The target is a plant RNA methyltransferase, possibly a single domain of it: MGFTHRESGTMLGAPKQFLSVTKWIHLNWGDDGLISLFTKIWRLLHPGGVFVLEPQPWESYEKNRRVSETTASNYRSIMFRPESFQEILLDKIGFRMVEDVTSGLSDTRTGFDRPIFAFYK

The starting binder is an antibody Fv, with its heavy and light chains each numbered sequentially: VH: QVQLVESGGGVVQPGRSLRLSCAASGFDVNEYNMHWVRQAPGKGLEWVALILAKGNSKYYSDSVKGRFTISRDNSKNTLYLQLKSLRPDDTAVYYCVGLDVQDDDYWFDHWGQGTLVTVSS VL: DIQMTQSPSSLSASIGDRVTITCRASRHTSNLLNWYQHKPGRAPKLLIYEAQKLAAGVPSRFSGSGSGTDFTFTISSLQPEDFATYYCQQWYFKHAAFGGGTKVDIK

Co-folded model of the target and the binder:
């Protein structure tokens, strides 16, 4: 393999905080805000770098939609739902592959129920 | 009562411009996602453009991108579609569409009756 | 960007028949898939949203199911007012696409 990708992505430095924040970025800045964040993450990673994501389900967006007028307005406008994140990250953002890393990152005492994915540049 | 009324259709020569209007009553065009959808004679429905609620985010089908511009004037409660560089295959009935999200989060839509654009020499 | 393949393009049916229409997305997508009814001389009408949810005032004989790439629309017992053309519509990224439509005619 001709890769020289030993550099890790900057997102690995704070994985737990970032893993839980995607929904709030999405609700506060809408589709364009989240897409811009994903694009920026990809651009900042070195080749072979990894982005780790724990998507919140749409049900979680529904429960939190009325925290502010901004989140309620963005909730009505969101067309880029979490079920599409994997496909869009690969097809449009430009990650090359994805790995389900749930078992490797789950904390059994916290009771993680949602999948955790690693996206590779 | 919610009503959408399109106007501004007509017969125009190829390469010319036309502006369609959609006057709304019974709701505020700024609060909901607003769309244009068209149907060419003998053909199915084709999505044309979207302007997101409360923002300037605008999306276009590939067939019209760069030629058509969606906009709204909140003071007139009116949605617009500016059609430039018209081609014969832009001939269609153009519908204005608004989505209405009620307090309990179920959706229904409102469609205008359509306005005919004919592009011919 | 996304193609919706709807089948059949037309069908003939009798009152009381069960009618099934399918749509296939060219890419794995979300449940932001809608079904519309369109009668000549009238505006299209939303029947089903989010693949399976009935729009307000829509009779329960209409239903939707499916996820990912394969979606199904069903009329459990066809009524005289149901003869129309039906369209699926999907969102993917920054675009929408309609299926080609299914004309439901009287047999």
């Amino acid at each position: 393999m001709g890769f020289t990708h030993r550099e890790s992505g900057t997102m690995l430095g704070a994985p737990k905080q970032f893993l839980s924040v995607t929904k709030w970025i999405h609700l506060n800045w809408g589709d364009d805000g989240l897409i811009s964040l994903f694009t920026k993450i990809w651009r900042l990673l070195h080749p072979g770098g990894v982005f780790v994501l724990e998507p919140q389900p749409w049900e979680s967006y529904e429960k939190n939609r009325r925290v502010s007028e901004t989140t309620a307005s963005n909730y009505r406008s969101i067309m880029f739902r979490p079920e599409s994140f994997q496909e869009i990250l690969l097809d449009k953002i430009g990650f090359r592959m994805v790995e389900d890393v749930t078992s490797g990152l789950s904390d059994t005492r916290t009771g993680f129920d949602r999948p955790i994915f690693a996206f590779y540049k | 009562q919610v009503q959408l009324v399109e106007s501004g259709g007509g017969v125009v020569q190829p390469g010319r411009s036309l502006r369609l209007s959609c006057a709304a009553s019974g709701f505020d065009v700024n609060e909901y996602n607003m769309h244009w959808v068209r149907q060419a004679p003998g053909k199915g429905l084709e999505w044309v453009a979207l302007i997101l609620a409360k923002g300037n985010s605008k999306y276009y089908s590939d067939s019209v991108k760069g030629r058509f511009t969606i906009s709204r004037d909140n003071s007139k409660n009116t949605l617009y579609l500016q059609l430039k560089s018209l081609r014969p295959d832009d001939t269609a009935v153009y519908y204005c569409v608004g989505l209405d999200v009620q307090d309990d989060d179920y959706w229904f839509d409102h469609w205008g009756q359509g306005t005919l654009v004919t592009v011919s020499s | 960007d996304i193609q919706m393949t709807q089948s059949p393009s037309s069908l003939s049916a009798s009152i009381g028949d069960r009618v099934t229409i399918t749509c296939r997305a060219s890419r794995h997508t979300s449940n932001l898939l809608n079904w519309y009814q369109h009668k000549p001389g009238r505006a299209p009408k939303l029947l089903i949203y989010e693949a399976q949810k009935l729009a307000a005032g829509v009779p329960s004989r209409f239903s939707g199911s499916g996820s990912g790439t394969d979606f199904t629309f069903t009329i459990s017992s066809l009524q005289p007012e149901d003869f129309a053309t039906y369209y699926c519509q999907q969102w993917y990224f920054k675009h929408a696409a309609f299926g080609g439509g299914t004309k439901v005619d009287i047999k």

The largely helical site includes the target's acidic Asp31, Asp32, Glu87 and Asp91, basic Arg65, Arg66, Arg76 and Arg81, and nonpolar Ile35, Met79, Phe80 and Ile88. All structures and outcomes here are computed, plausible but unverified by experiment. Each trial modifies the parent, the best design so far.

Problem: With heavy L52H and light L32R, how would the binder fare against its parent?

Solution: Likely worse. Heavy His52, in CDR-H2, adds hydrogen bonds to the target's Asp31 and Ser77. Light Leu32, in CDR-L1, rests against the target's Met79 and Arg81; its replacement finds backbone hydrogen bonds but brings positive charge beside Arg81. The binder shifts, perhaps through repulsion.

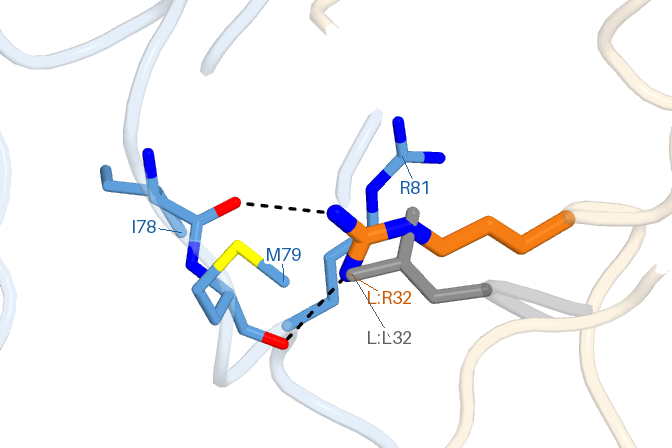
Light L32R near the target's Ile78, Met79 and Arg81, with the old side chain gray, the new one orange and target residues blue. Each close-up shows one of several predicted models, with close polar atoms joined by dashes; the description keeps to bonds found in a majority of the models.

Problem: What would you expect from light Y92F and F93L?

Solution: Expect much weaker binding. In the parent, these CDR-L3 rings cover the target's Ile35, Glu87, Ile88 and Lys92, and light Tyr92 hydrogen-bonds to Asp91. The variant cannot be placed reliably, so neither substitution can be singled out.

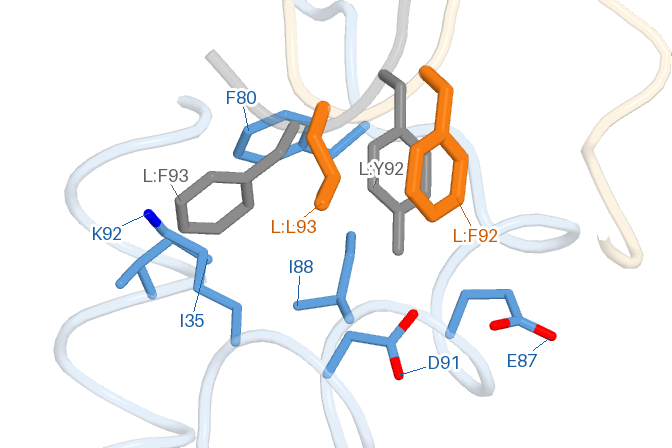
Light Y92F and F93L beside the target's Ile35, Glu87, Ile88 and Asp91.

Problem: Are heavy L52H and D100R with light L32R an upgrade?

Solution: No, a predicted downgrade. Heavy His52 again bonds to the target's Asp31. However, heavy Arg100, replacing a CDR-H3 aspartate without steady contacts, approaches the target's Arg76, while light Arg32 meets Arg81. The binder shifts again, and these like-charge pairings may be responsible.

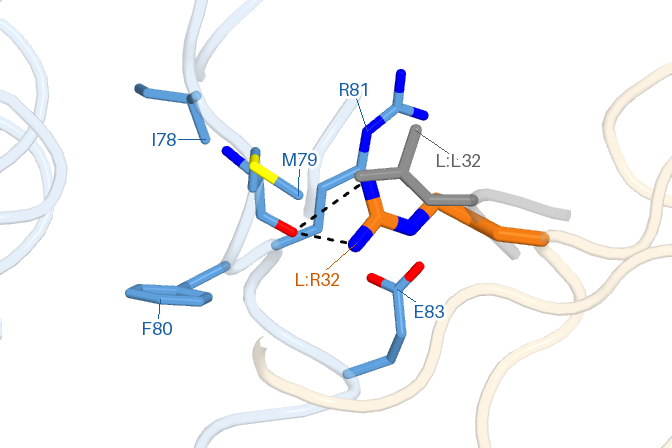
Light L32R near the target's Met79 and Arg81.

Problem: If only improved binding is worth pursuing, do heavy L52H and G55T with light Y92F qualify?

Solution: They don't; predicted binding falls sharply. Two substitutions enlarge or reshape CDR-H2 side chains, and the third removes the hydroxyl that bonds to the target's Asp91. No trustworthy complex emerges to explain the loss.

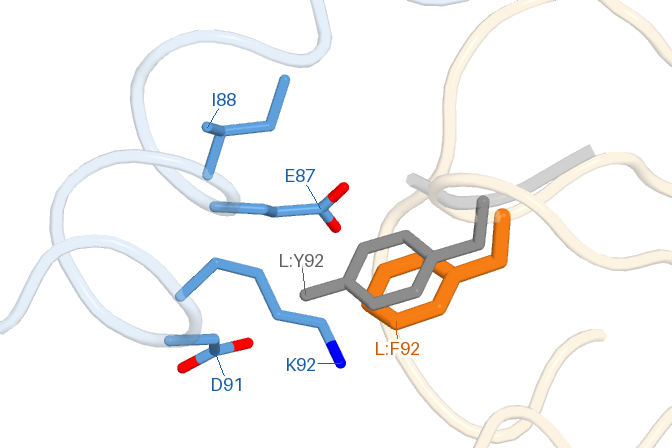
Light Y92F beside the target's Glu87, Ile88 and Asp91.

Problem: Predict the effect of heavy E31Y and S57R on complex formation.

Solution: It is predicted to be about unchanged, and the parent stays. Heavy Arg57 turns a hydrogen bond with the target's Asp32 into a salt bridge, while heavy Tyr31, in CDR-H1, gives up a salt bridge with Arg76. Gain and loss may cancel.

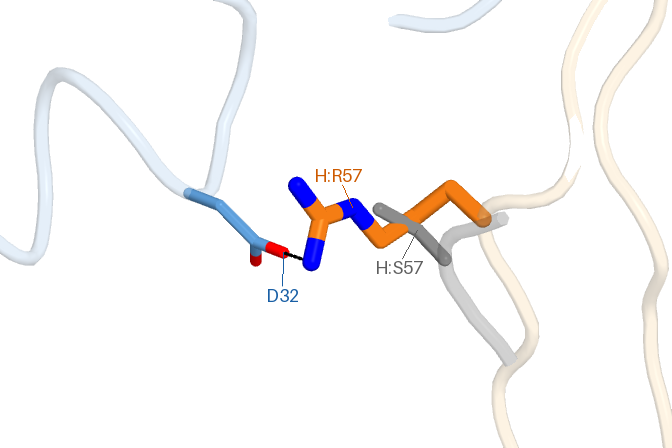
Heavy S57R next to the target's Asp32.

Problem: How would a binder carrying heavy L52H, D100R and V101R compare with the parent?

Solution: Likely better, and it becomes the parent. Heavy His52 lies against the target's Asp31 and Ser77, where leucine only grazed Ser77. Heavy Arg101 keeps valine's contact with Arg76, and heavy Arg100 has no steady partner. Credit cannot be divided, but the first two substitutions evidently can succeed in company other than light L32R.

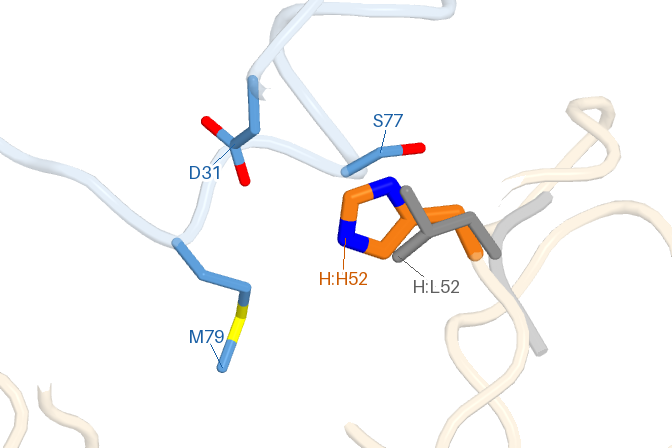
Heavy L52H near the target's Asp31, Ser77 and Met79.

Problem: What should light L32R with F93L do to binding?

Solution: Expect it to weaken greatly. No dependable binding geometry is found. Light Arg32 would presumably face the target's Arg81 again, while leucine may cover Ile35 and Ile88 less well than the ring of light Phe93.

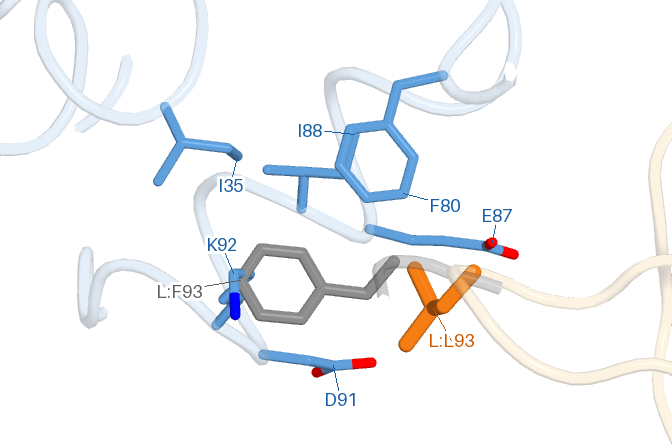
Light F93L beside the target's Ile35, Ile88 and Lys92.

Problem: Is heavy G55T with light K94M an upgrade?

Solution: Yes, a predicted upgrade, and both are carried forward. Heavy Thr55 hydrogen-bonds to the target's Asp32, where glycine had no steady contact. Light Lys94, in CDR-L3, merely brushes Ile35 and Phe80, whereas methionine settles against Asp31, Met79 and Phe80. An uncharged chain plausibly suits this partly oily patch. Heavy Glu31 loses its salt bridge, apparently affordably.

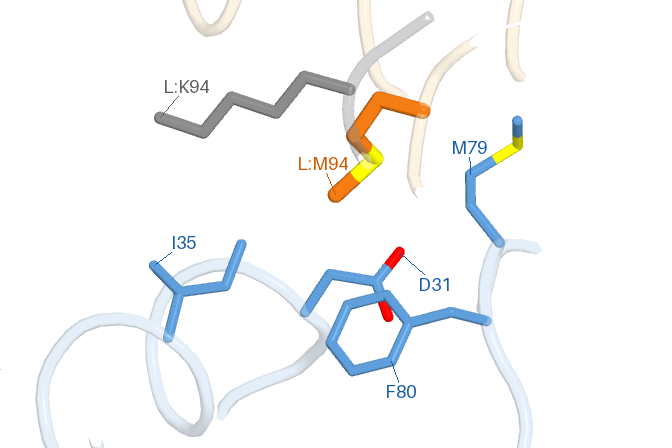
Light K94M among the target's Asp31, Ile35, Met79 and Phe80.

Problem: Does heavy S57H with light L32R and Y92F qualify as an improvement?

Solution: It doesn't; predicted binding drops steeply. The substitutions disturb contacts with the target's Asp32, Arg81 and Asp91, respectively, and the model cannot settle on a complex. Light L32R has accompanied a loss each time, though never alone.

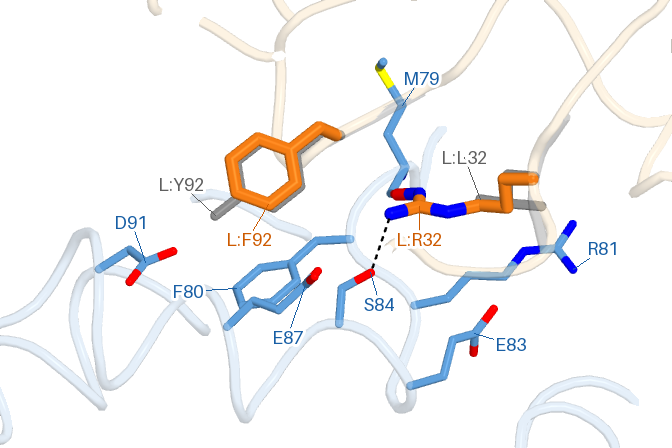
Light L32R and Y92F near the target's Arg81, Glu87 and Asp91.

Problem: Predict how heavy Q102D and D103L with light Y92F affect complex formation.

Solution: It is predicted to be favoured, giving a new parent. In CDR-H3, heavy Leu103 trades a salt bridge with the target's Arg66 for a snug position among Arg65, Arg66, Ala72, Tyr75 and Arg76. Arginine's hydrocarbon stem can form a nonpolar wall, which may explain the fit. Heavy Asp102 only skims Tyr75. Light Phe92 loses the Asp91 bond but rests on Glu87 and Ile88, so the hydroxyl is dispensable here.

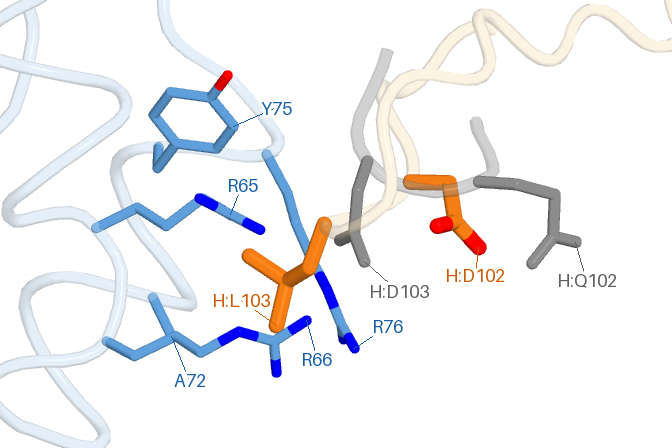
Heavy Q102D and D103L near the target's Arg65, Arg66, Ala72, Tyr75 and Arg76.

Problem: How would heavy L103A with light F93M fare?

Solution: Likely far worse than the parent. Heavy Ala103 makes a backbone hydrogen bond but loses leucine's packing, and neighbouring heavy Asp104 loses its salt bridges. Light Met93 touches the target's Glu87 and Ile88 but abandons Ile35, Phe80 and Lys92. Both spots seem underfilled.

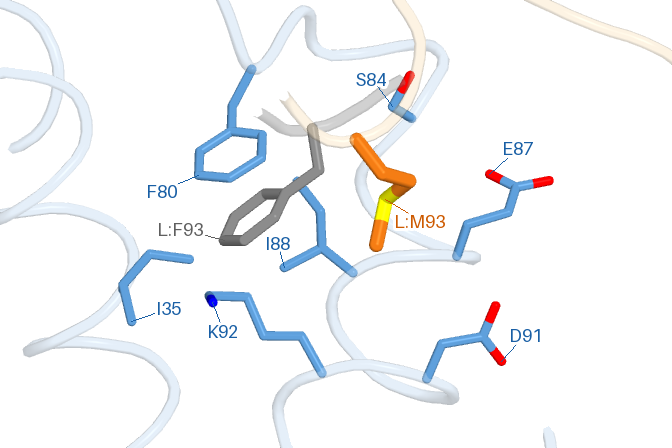
Light F93M near the target's Ile35, Phe80, Glu87, Ile88 and Lys92.

Problem: What would you expect from heavy R101V with light R27K and M94F?

Solution: Much weaker binding, probably. In this parent, heavy Arg101 lies along the target's Tyr75 and Arg76 and hydrogen-bonds to the backbones of Arg76 and Ile78; valine keeps only the Tyr75 contact. Light Lys27 preserves the CDR-L1 salt bridge to Asp91, and light Phe94 exchanges Phe80 for Ile35. Arginine's lost reach is a plausible cause.

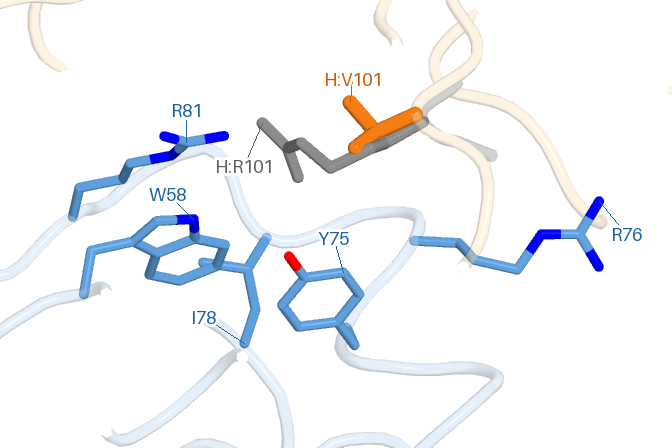
Heavy R101V beside the target's Tyr75, Arg76 and Ile78.

Problem: Is heavy D104E with light F92H an upgrade?

Solution: No, it is modelled as a downgrade. Heavy Asp104 pairs with both Arg65 and Arg66 of the target, but the longer glutamate pairs only with Arg66. Light His92 gains a hydrogen bond to Glu87 and loses Ile88. Either loss could matter.

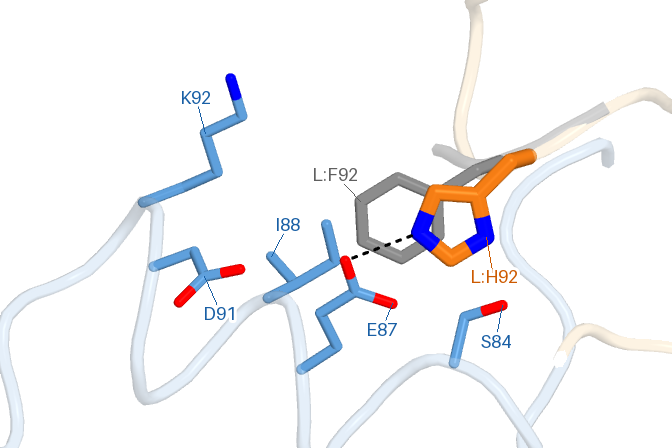
Light F92H near the target's Glu87 and Ile88.

Problem: On a budget reserved for better binders, do heavy L50F and D104L qualify?

Solution: They don't; computed binding goes far down. Heavy Leu104 cannot form aspartate's salt bridges, and heavy Leu103 loosens from the target's Arg66 and Tyr75. Heavy Phe50, in CDR-H2, loses even leucine's faint touch on Met79. The missing negative charge is a likely contributor.

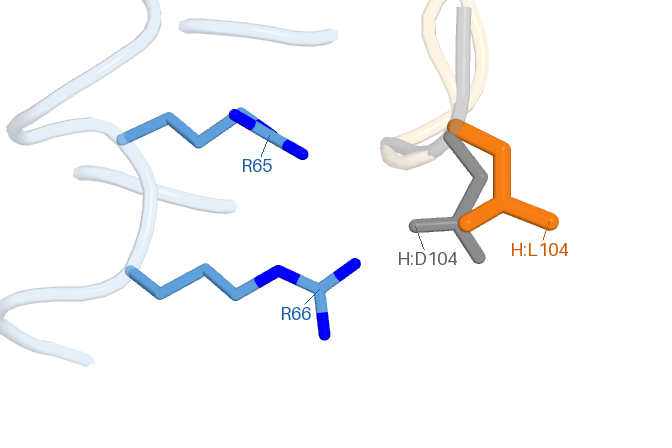
Heavy D104L next to the target's Arg65 and Arg66.

Problem: Predict the effect of heavy L50W and R101V on complex formation.

Solution: It is predicted to be strongly disfavoured. Heavy Trp50 reaches the target's Met79 and Phe80, which leucine hardly does. Yet heavy Val101 again loses the Ile78 hydrogen bond, and heavy Asp104 parts from Arg65. Both trials with R101V fare badly, suggesting that arginine matters here despite the like charge of the nearby Arg81.

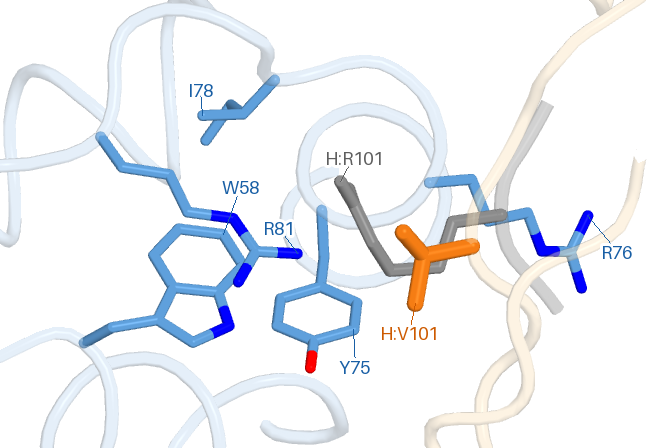
Heavy R101V near the target's Tyr75, Arg76, Ile78 and Arg81.

The best design carries heavy L52H, G55T, D100R, V101R, Q102D and D103L with light Y92F and K94M, and is predicted to bind far better than the start: VH: QVQLVESGGGVVQPGRSLRLSCAASGFDVNEYNMHWVRQAPGKGLEWVALIHAKTNSKYYSDSVKGRFTISRDNSKNTLYLQLKSLRPDDTAVYYCVGLRRDLDDYWFDHWGQGTLVTVSS VL: DIQMTQSPSSLSASIGDRVTITCRASRHTSNLLNWYQHKPGRAPKLLIYEAQKLAAGVPSRFSGSGSGTDFTFTISSLQPEDFATYYCQQWFFMHAAFGGGTKVDIK

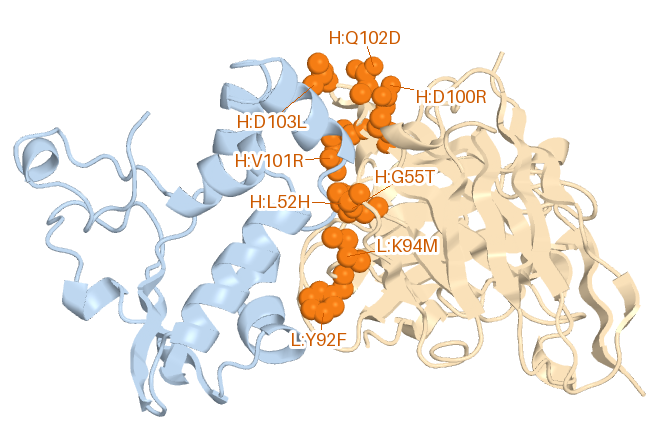
The final complex, with the target pale blue, the binder pale orange and the side chains that differ from the start as orange spheres.

Because substitutions come in groups, preferences at single positions remain inferences. The predictions favor nonpolar light-chain residues over the target's Ile35, Met79, Phe80 and Ile88: Trp91, Phe92, Phe93 and Met94. They favor hydrogen-bond donors at heavy 52, 55 and 57, facing the target's Asp31 and Asp32. In CDR-H3, they favor the long Arg101 reaching the target's backbone, Leu103 filling the space by Tyr75, and Asp104 pairing with Arg65 and Arg66. They argue against arginine at light 32, losing the ring at light 93, shrinking heavy 101 or 103, lengthening or neutralizing heavy 104, and aromatic bulk at heavy 50.